# Redesigning a nanobody against a cytotoxin

Our target is a cytotoxin, or possibly one domain of it, from unclassified Candidatus Aminicenantes.

Target sequence: MRSKEPLKLTLTERFKKSALELGPEERAKLKKQIGLLAADPRHPSLRVKKIKGTGSIFEARVDRDIRFTFEFGGRYEIILRVVGPHDPTLKKP

Starting nanobody, numbered sequentially along the chain: QVQLQESGGGLVQPGGSLRLSCAASGSTVSSAMVGWYRQAPGKQREPVAISYTDSPPEYAEPVKGRFTISRDNAQNKVYLQMNSLKPEDTAVYYCWLYDDNIGYASWGQGTQVTVSS

Predicted structure:
């Protein structure tokens, strides 16, 4: 069911710092994926899934090698936590 | 505040065509991600088409080759040209816009498309 309230994205300082460490191509892909997440967290290209062993942290795909993590900050908020290479990102999400 | 208004829906016979329009205010279409979703009765909302600022558009598999998303930057509008319509295309069609300077996606109220004999 479509929500009438927009999903607000909140970028943590950790997320902003990690995003600046990406190359330009990866940052452009990240911006596309963030827009898709804001519109529809269930969009197939995001491949959203909950991270095992966490209470409420989810991963989403930027490309083959890059992931980002997020959590819901309530009914209409998504909090972006970190972005980076697959293994380090999922080890400390 | 971004506002989106869809128009161009209606009743059409199978094999027919419609062009949906989405008029935007409060944001500039040329610099935003824009797209169309649809929701058929009793089904979940599904993506139809997405237009990026710097990449070719993407389409859902059932509509590839039949639907075309486009922009009119001068009028600040987004279009969905729908050809070879089938009864399965019957749904409410919603446009959406995401501008990373705003930090959330905006949605229109929807326009009904009905494909029926």
């Amino acid at each position: 069911m479509r929500s009438k309230e927009p999903l607000k994205l909140t970028l943590t300082e950790r997320f902003k710092k990690s995003a600046l460490e990406l190359g330009p191509e990866e940052r452009a892909k990240l911006k596309k994926q963030i827009g898709l997440l804001a519109a529809d967290p269930r969009h197939p290209s995001l491949r959203v899934k909950k991270i095992k062993g966490t209470g409420s942290i989810f991963e989403a795909r930027v490309d083959r090698d890059i992931r980002f993590t997020f959590e819901f900050g309530g009914r209409y908020e998504i909090i972006l936590r970190v972005v980076g290479p697959h293994d380090p990102t999922l080890k400390k999400p | 505040q971004v506002q989106l208004q869809e128009s161009g829906g209606g009743l059409v016979q199978p094999g027919g065509s419609l062009r949906l329009s989405c008029a935007a205010s409060g944001s500039t279409v040329s610099s935003a991600m824009v797209g169309w979703y649809r929701q058929a009765p009793g089904k979940q909302r599904e993506p139809v088409a997405i237009s990026y600022t710097d990449s070719p558009p993407e389409y859902a598999e059932p509509v590839k080759g039949r639907f075309t998303i486009s922009r009119d930057n001068a009028q600040n509008k987004v279009y969905l040209q729908m050809n070879s319509l089938k009864p399965e295309d019957t749904a409410v069609y919603y446009c959406w816009l995401y501008d990373d300077n705003i930090g959330y996606a905006s949605w229109g109220q929807g326009t009904q498309v009905t494909v029926s004999s």

Every structure and verdict here comes from computation, and no affinity has been measured.

## D54E and Y104L

We begin with D54E in CDR2 and Y104L in CDR3, and the predicted effect is neutral. Asp54 only grazes the target's Lys32, and glutamate finds no steady partner. Leu104 rests against the target's Pro6, as tyrosine does. The starting design remains our baseline.

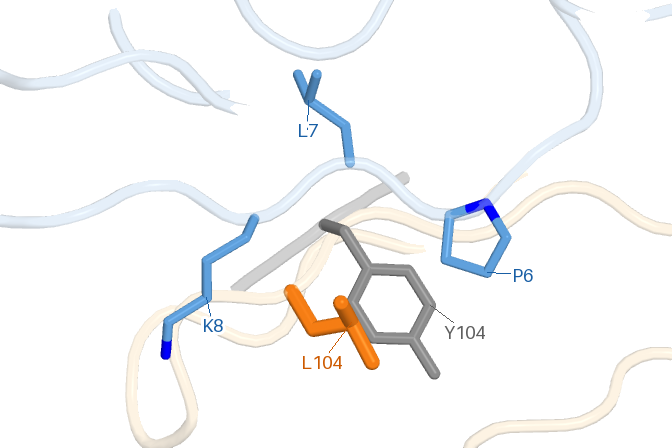
Y104L beside Pro6, Leu7 and Lys8, with the old side chain gray, the new one orange and target residues blue. Dashes in these pictures mark polar contacts in a single prediction; the description keeps to bonds found in a majority of the models.

## M33I and A105W

Pairing M33I in CDR1 with A105W in CDR3 is predicted to impair binding severely, and no reliable pose emerges. In the baseline, Met33 lies against the target helix at Lys32, Gly35 and Leu36, while Ala105 meets Ala38 and Ala39. Branching or bulk may disturb that close fit.

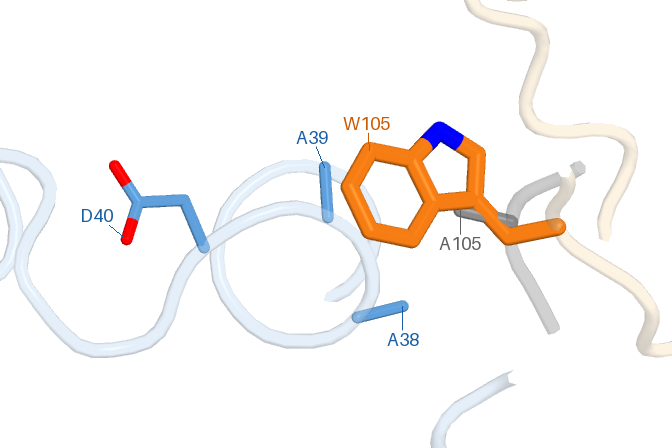
A105W laid onto the earlier pose, near target Ala38, Ala39 and Asp40.

## M33Y and Y98W

M33Y with Y98W in CDR3 is computed to be highly unfavorable. The binder's Tyr98 normally bridges the target's strand at Leu9 and its helix at Gly35 and Ala38. Both replacements might crowd Gly35, though we have no dependable pose to check.

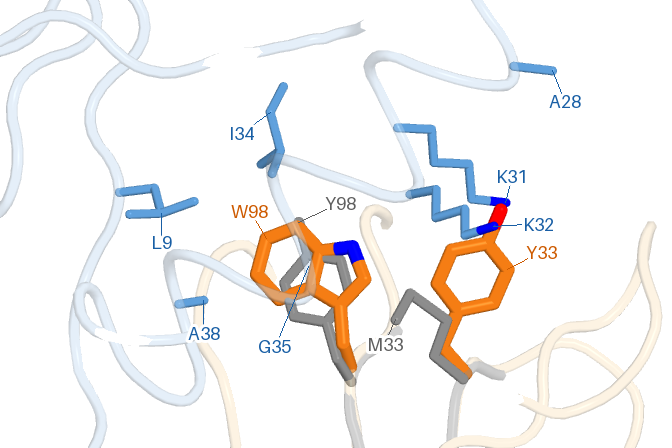
Y98W and M33Y around target Leu9, Lys32, Gly35 and Ala38.

## Y98N and G103Y

Next come Y98N and G103Y, both in CDR3, and the predicted effect is strongly negative. The placement becomes uncertain. Asparagine gives up the ring at 98, while tyrosine adds bulk where Gly103 forms a backbone hydrogen bond with the target's Leu9. Either could be responsible.

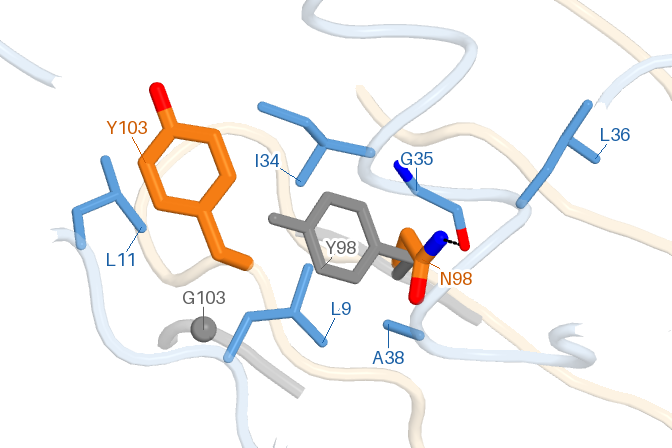
Y98N and G103Y near target Leu9, Leu11, Gly35 and Ala38.

## M33F

On its own, M33F is predicted to destabilize the complex greatly, leaving no trustworthy pose. Here we can assign the loss to one position. Flexible, unbranched methionine probably follows the target helix around Gly35 and Leu36 in a way a rigid ring cannot.

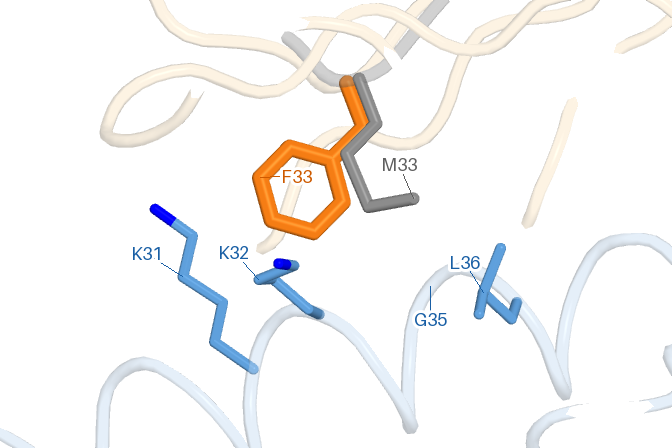
M33F beside target Lys31, Lys32, Gly35 and Leu36.

## D100E and G103H

Now take D100E and G103H in CDR3: this design is superior by the score. Asp100 hardly reaches the target's Lys31, whereas the longer glutamate forms a salt bridge with it. His103 keeps the backbone bond to Leu9 and adds a ring against Leu9 and Leu11 of the target strand. Either gain could matter, and we carry both mutations into the new baseline.

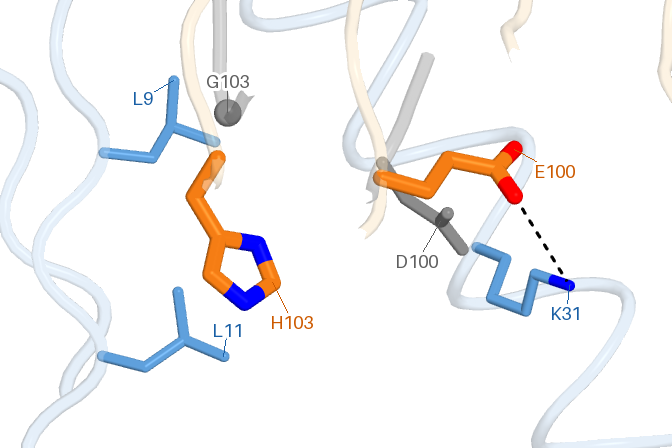
G103H and D100E with target Leu9, Leu11 and Lys31.

## Y104L

Applied alone to this baseline, Y104L is predicted to improve binding. Leucine touches the same target residues as tyrosine, Pro6 and Lys8, so the contacts do not readily explain the gain. Its neighbor Ala105 picks up packing on the target's Ala38, while Trp96 and Tyr98 lose some helix contact. Perhaps the loop settles differently around leucine, although this mutation made no difference alongside D54E in the starting background. Leu104 joins the baseline.

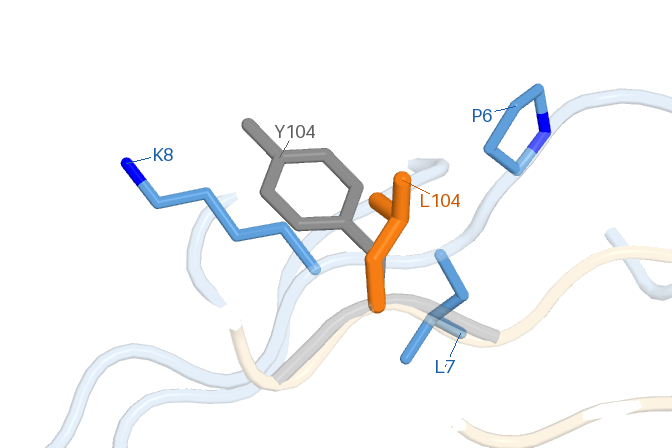
Y104L against target Pro6, Leu7 and Lys8.

## I50F and Y98D

Combining I50F in CDR2 with Y98D is computed to be very unfavorable, with no convincing pose. Ile50 only brushes the target's Leu36 and His43. Aspartate at 98 would put a charge against a largely nonpolar target patch, a plausible cost, though Phe50 may contribute.

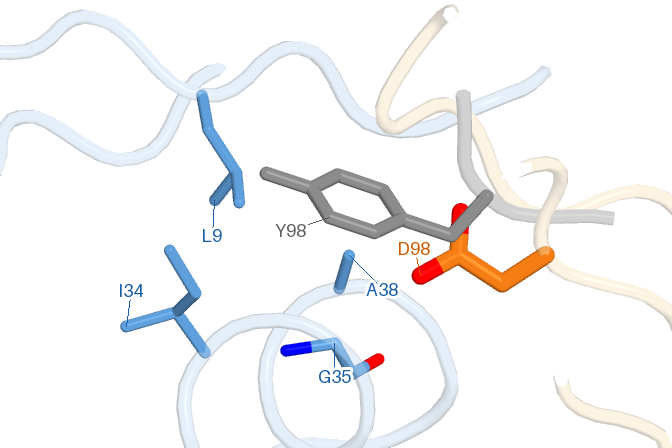
Y98D facing target Leu9, Ile34, Gly35 and Ala38.

## I50F and A105W

With I50F and A105W, the predicted effect is strongly negative, and the pose is again unresolved. Ala105 in the baseline makes a backbone hydrogen bond to the target's Leu7 while its methyl group meets Ala38. Tryptophan may simply not fit there, but neither mutation is tested alone.

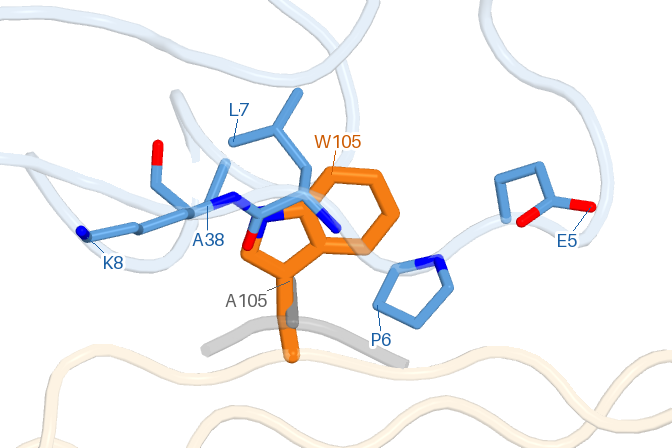
A105W laid onto the earlier pose, near target Pro6, Leu7, Lys8 and Ala38.

## S55T and L104F

S55T in CDR2 plus L104F is far inferior by the score. Residue 55 still skims the target's Lys32, and Phe104 still sits against Pro6 and Lys8, which hardly explains so large a drop. Notice, though, that Ala105 loses its packing on the target's Ala38, reversing the change that came with leucine.

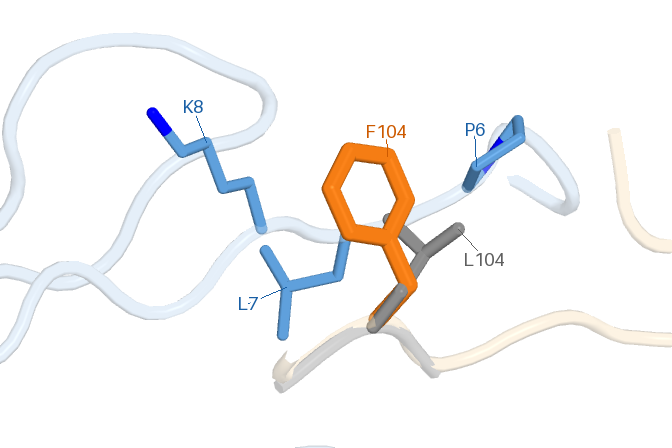
L104F beside target Pro6, Leu7 and Lys8.

## I50R and Y98E

Together, I50R and Y98E are predicted to impair binding drastically. Both introduce charge, one beside the target's Leu36 and His43, the other where tyrosine covers Leu9, Gly35 and Ala38. Burying those charges could be costly, but no credible pose is available to show it.

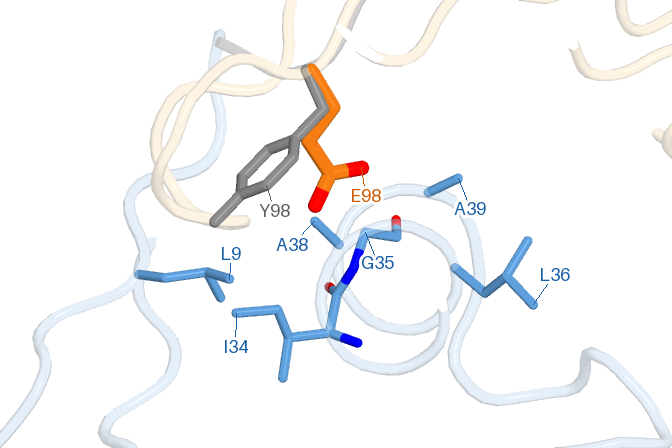
Y98E laid onto the earlier pose, near target Leu9, Ile34, Gly35 and Ala38.

## L104R and S106N

For L104R and S106N in CDR3, the predicted effect is negative. Arginine replaces leucine's nonpolar packing with a positive charge close to the target's Lys8, so repulsion is a reasonable suspect. Asn106, like serine, stays at the fringe of the target's Pro6.

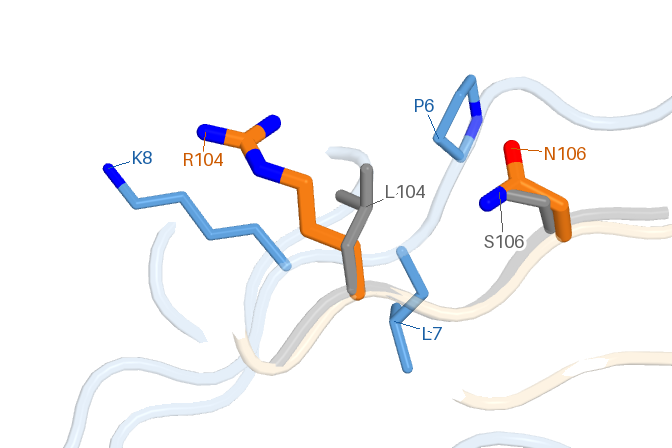
L104R and S106N near target Pro6, Leu7 and Lys8.

## W96V and H103Y

Changing CDR3 with W96V and H103Y is predicted to destabilize the complex. Trp96 covers the target's Gly35 and Ala39, but little valine scarcely reaches Ala39. Tyr103 preserves histidine's backbone bond and packing on the target strand, so the lost helix coverage looks the likelier cause.

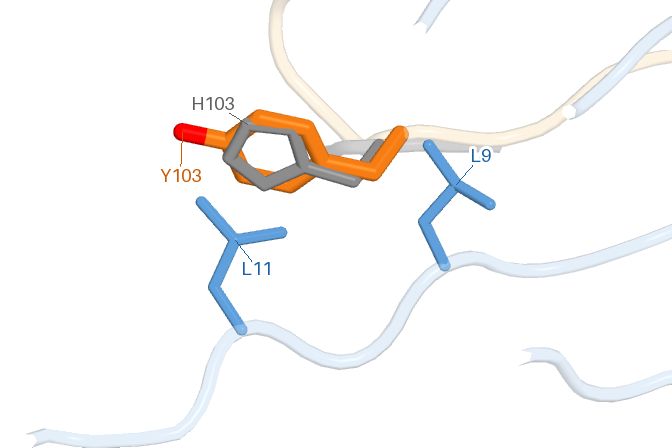
H103Y against target Leu9 and Leu11.

## E58D and Y98A

E58D in CDR2 with Y98A gives a design that is much inferior by the score and cannot be placed reliably. Glu58 has no lasting target contact in the baseline. Suspicion therefore falls on Ala98, which lacks the ring that spans the target's strand and helix.

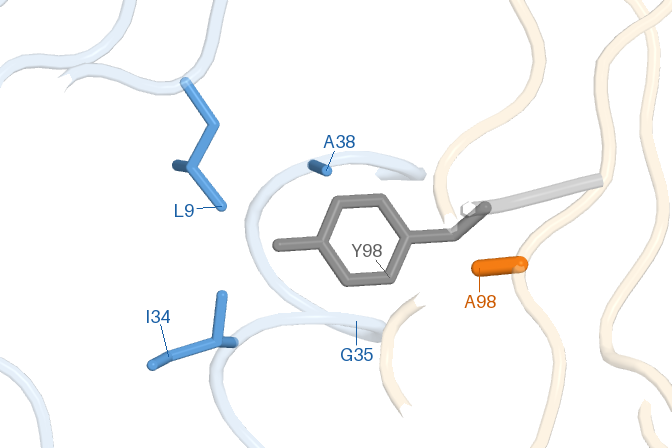
Y98A with target Leu9, Ile34, Gly35 and Ala38.

## W96F and E100H

The CDR3 pair W96F and E100H is computed to be favorable. Phe96 covers the target's Ala38 and Ala39, where tryptophan covers Gly35 and Ala39. Glu100 has only a faint contact with the target's Lys31 in this baseline, and histidine packs against that lysine. The binder's Thr53 and Asp54 also engage Lys31, through a hydrogen bond and a salt bridge, and Tyr98 regains the target's Ile34. We cannot divide the credit, and both mutations enter the baseline.

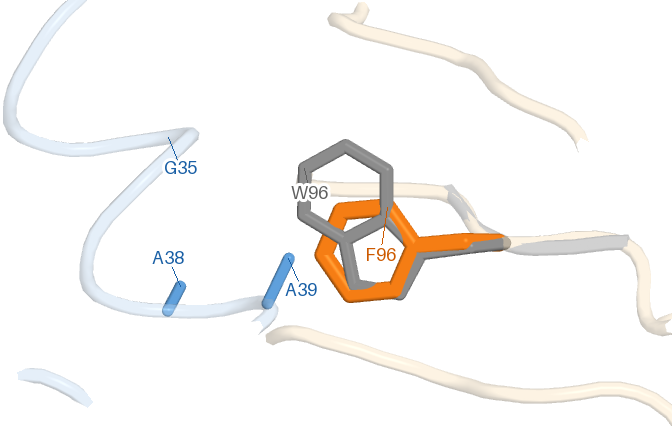
W96F against target Gly35, Ala38 and Ala39.

## D54E

Tested by itself, D54E is computed to be essentially neutral. Glutamate keeps aspartate's salt bridge to the target's Lys31, suggesting that either length can deliver the charge. We stay with Asp54.

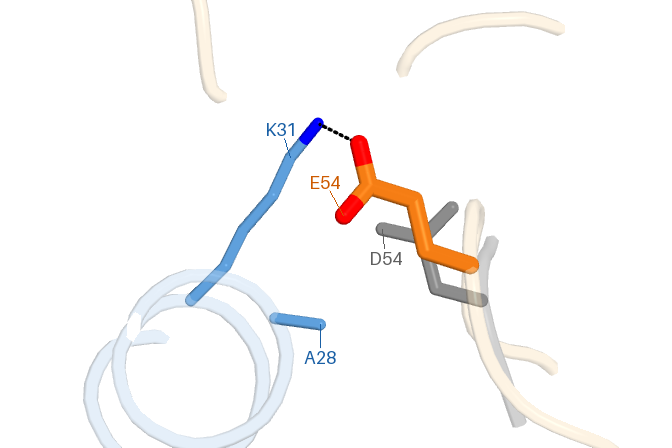
D54E near target Ala28 and Lys31.

## H103W and A105T

H103W with A105T is predicted to impair binding heavily. Both residues keep their backbone bonds and even extend their packing, Trp103 to the target's Ile34 and Thr105 to Ala39. Yet the binder's Thr53 and Asp54 lose their bonds to Lys31. The added bulk may nudge the binder out of its preferred seat.

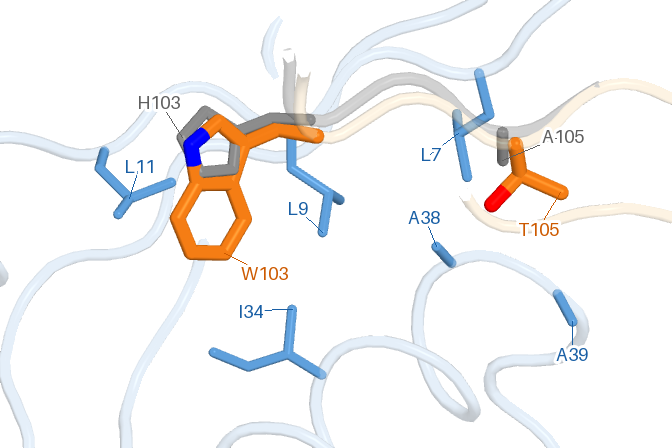
H103W and A105T among target Leu7, Leu9, Leu11, Ile34, Ala38 and Ala39.

## Y98M and A105V

The predicted effect of Y98M and A105V is sharply negative, and the binder shifts. Met98 touches the target's Lys31 and Ile34, abandoning Leu9, Gly35 and Ala38. Val105 moves to Leu9 and Leu11 without the backbone bond to Leu7, and the binder's Met33 leaves Gly35 and Leu36. Nonpolar character alone seems insufficient to hold the original arrangement.

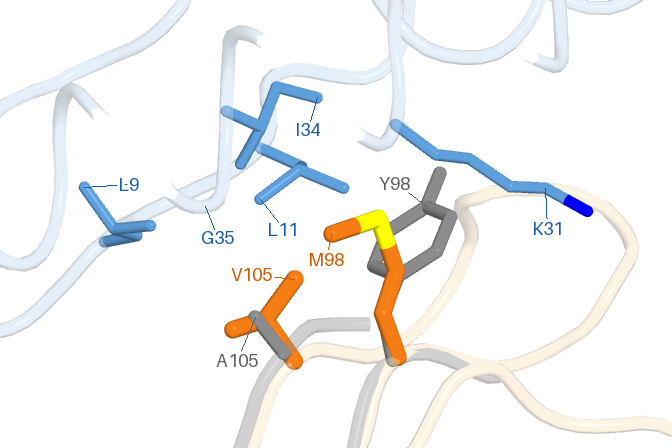
Y98M and A105V near target Leu9, Leu11, Lys31 and Ile34, with the old binder laid onto the new pose.

## Y98K

Y98K alone is predicted to destabilize the complex profoundly, and no reliable pose remains. A flexible, charged chain replaces the ring that covers the target's Leu9, Ile34, Gly35 and Ala38. This isolates position 98 and fits the idea that the patch needs tyrosine's size and flat shape.

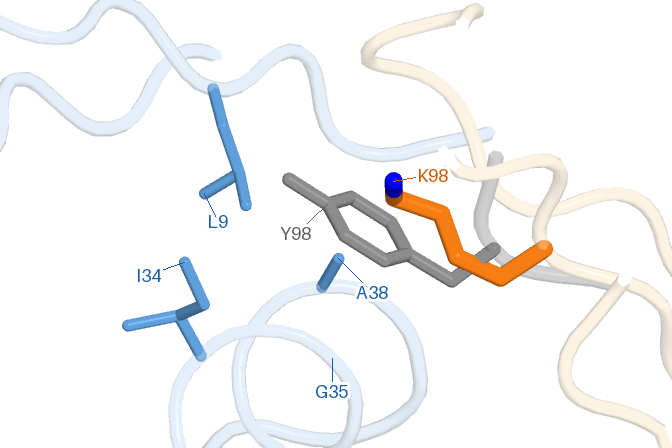
Y98K facing target Leu9, Ile34, Gly35 and Ala38.

## What this target wants

The best design overall carries W96F, D100H, G103H and Y104L, with position 100 having passed through glutamate. It is far superior to the start by the score, and its interface is predicted with confidence.

Final sequence: QVQLQESGGGLVQPGGSLRLSCAASGSTVSSAMVGWYRQAPGKQREPVAISYTDSPPEYAEPVKGRFTISRDNAQNKVYLQMNSLKPEDTAVYYCFLYDHNIHLASWGQGTQVTVSS

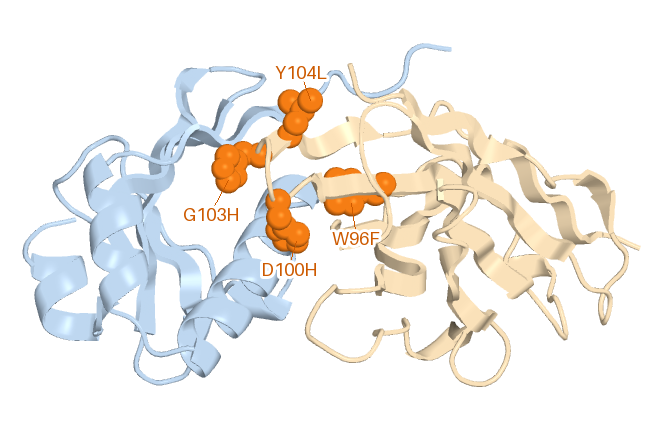
The final complex, with the target pale blue, the binder pale orange and side chains that differ from the start as orange spheres.

So what should we take away? The predictions favor a binder that covers the target's helix while pairing with the neighboring strand. On the helix, they favor flexible Met33 over Gly35 and Leu36, an aromatic Phe96 over Ala38 and Ala39, and Tyr98 reaching across to Leu9. Every design that replaces Met33 or Tyr98 fares far worse, including a single mutation at each.

Along the strand, the binder's residues 103 and 105 make backbone hydrogen bonds to Leu9 and Leu7. The favored side chains are a modest ring at 103, leucine at 104 and small alanine at 105. Around the target's lysines, the best model places His100, Thr53 and Asp54 against Lys31, with glutamate equally acceptable at 54, and pairs Glu58 with Lys32.

The predictions argue against charge at 98 and a ring at 33. Less directly, since these changes come in pairs, they discourage a small residue at 96, positive charge near the target's Lys8, and extra bulk at 103 through 105, even when that bulk adds contacts.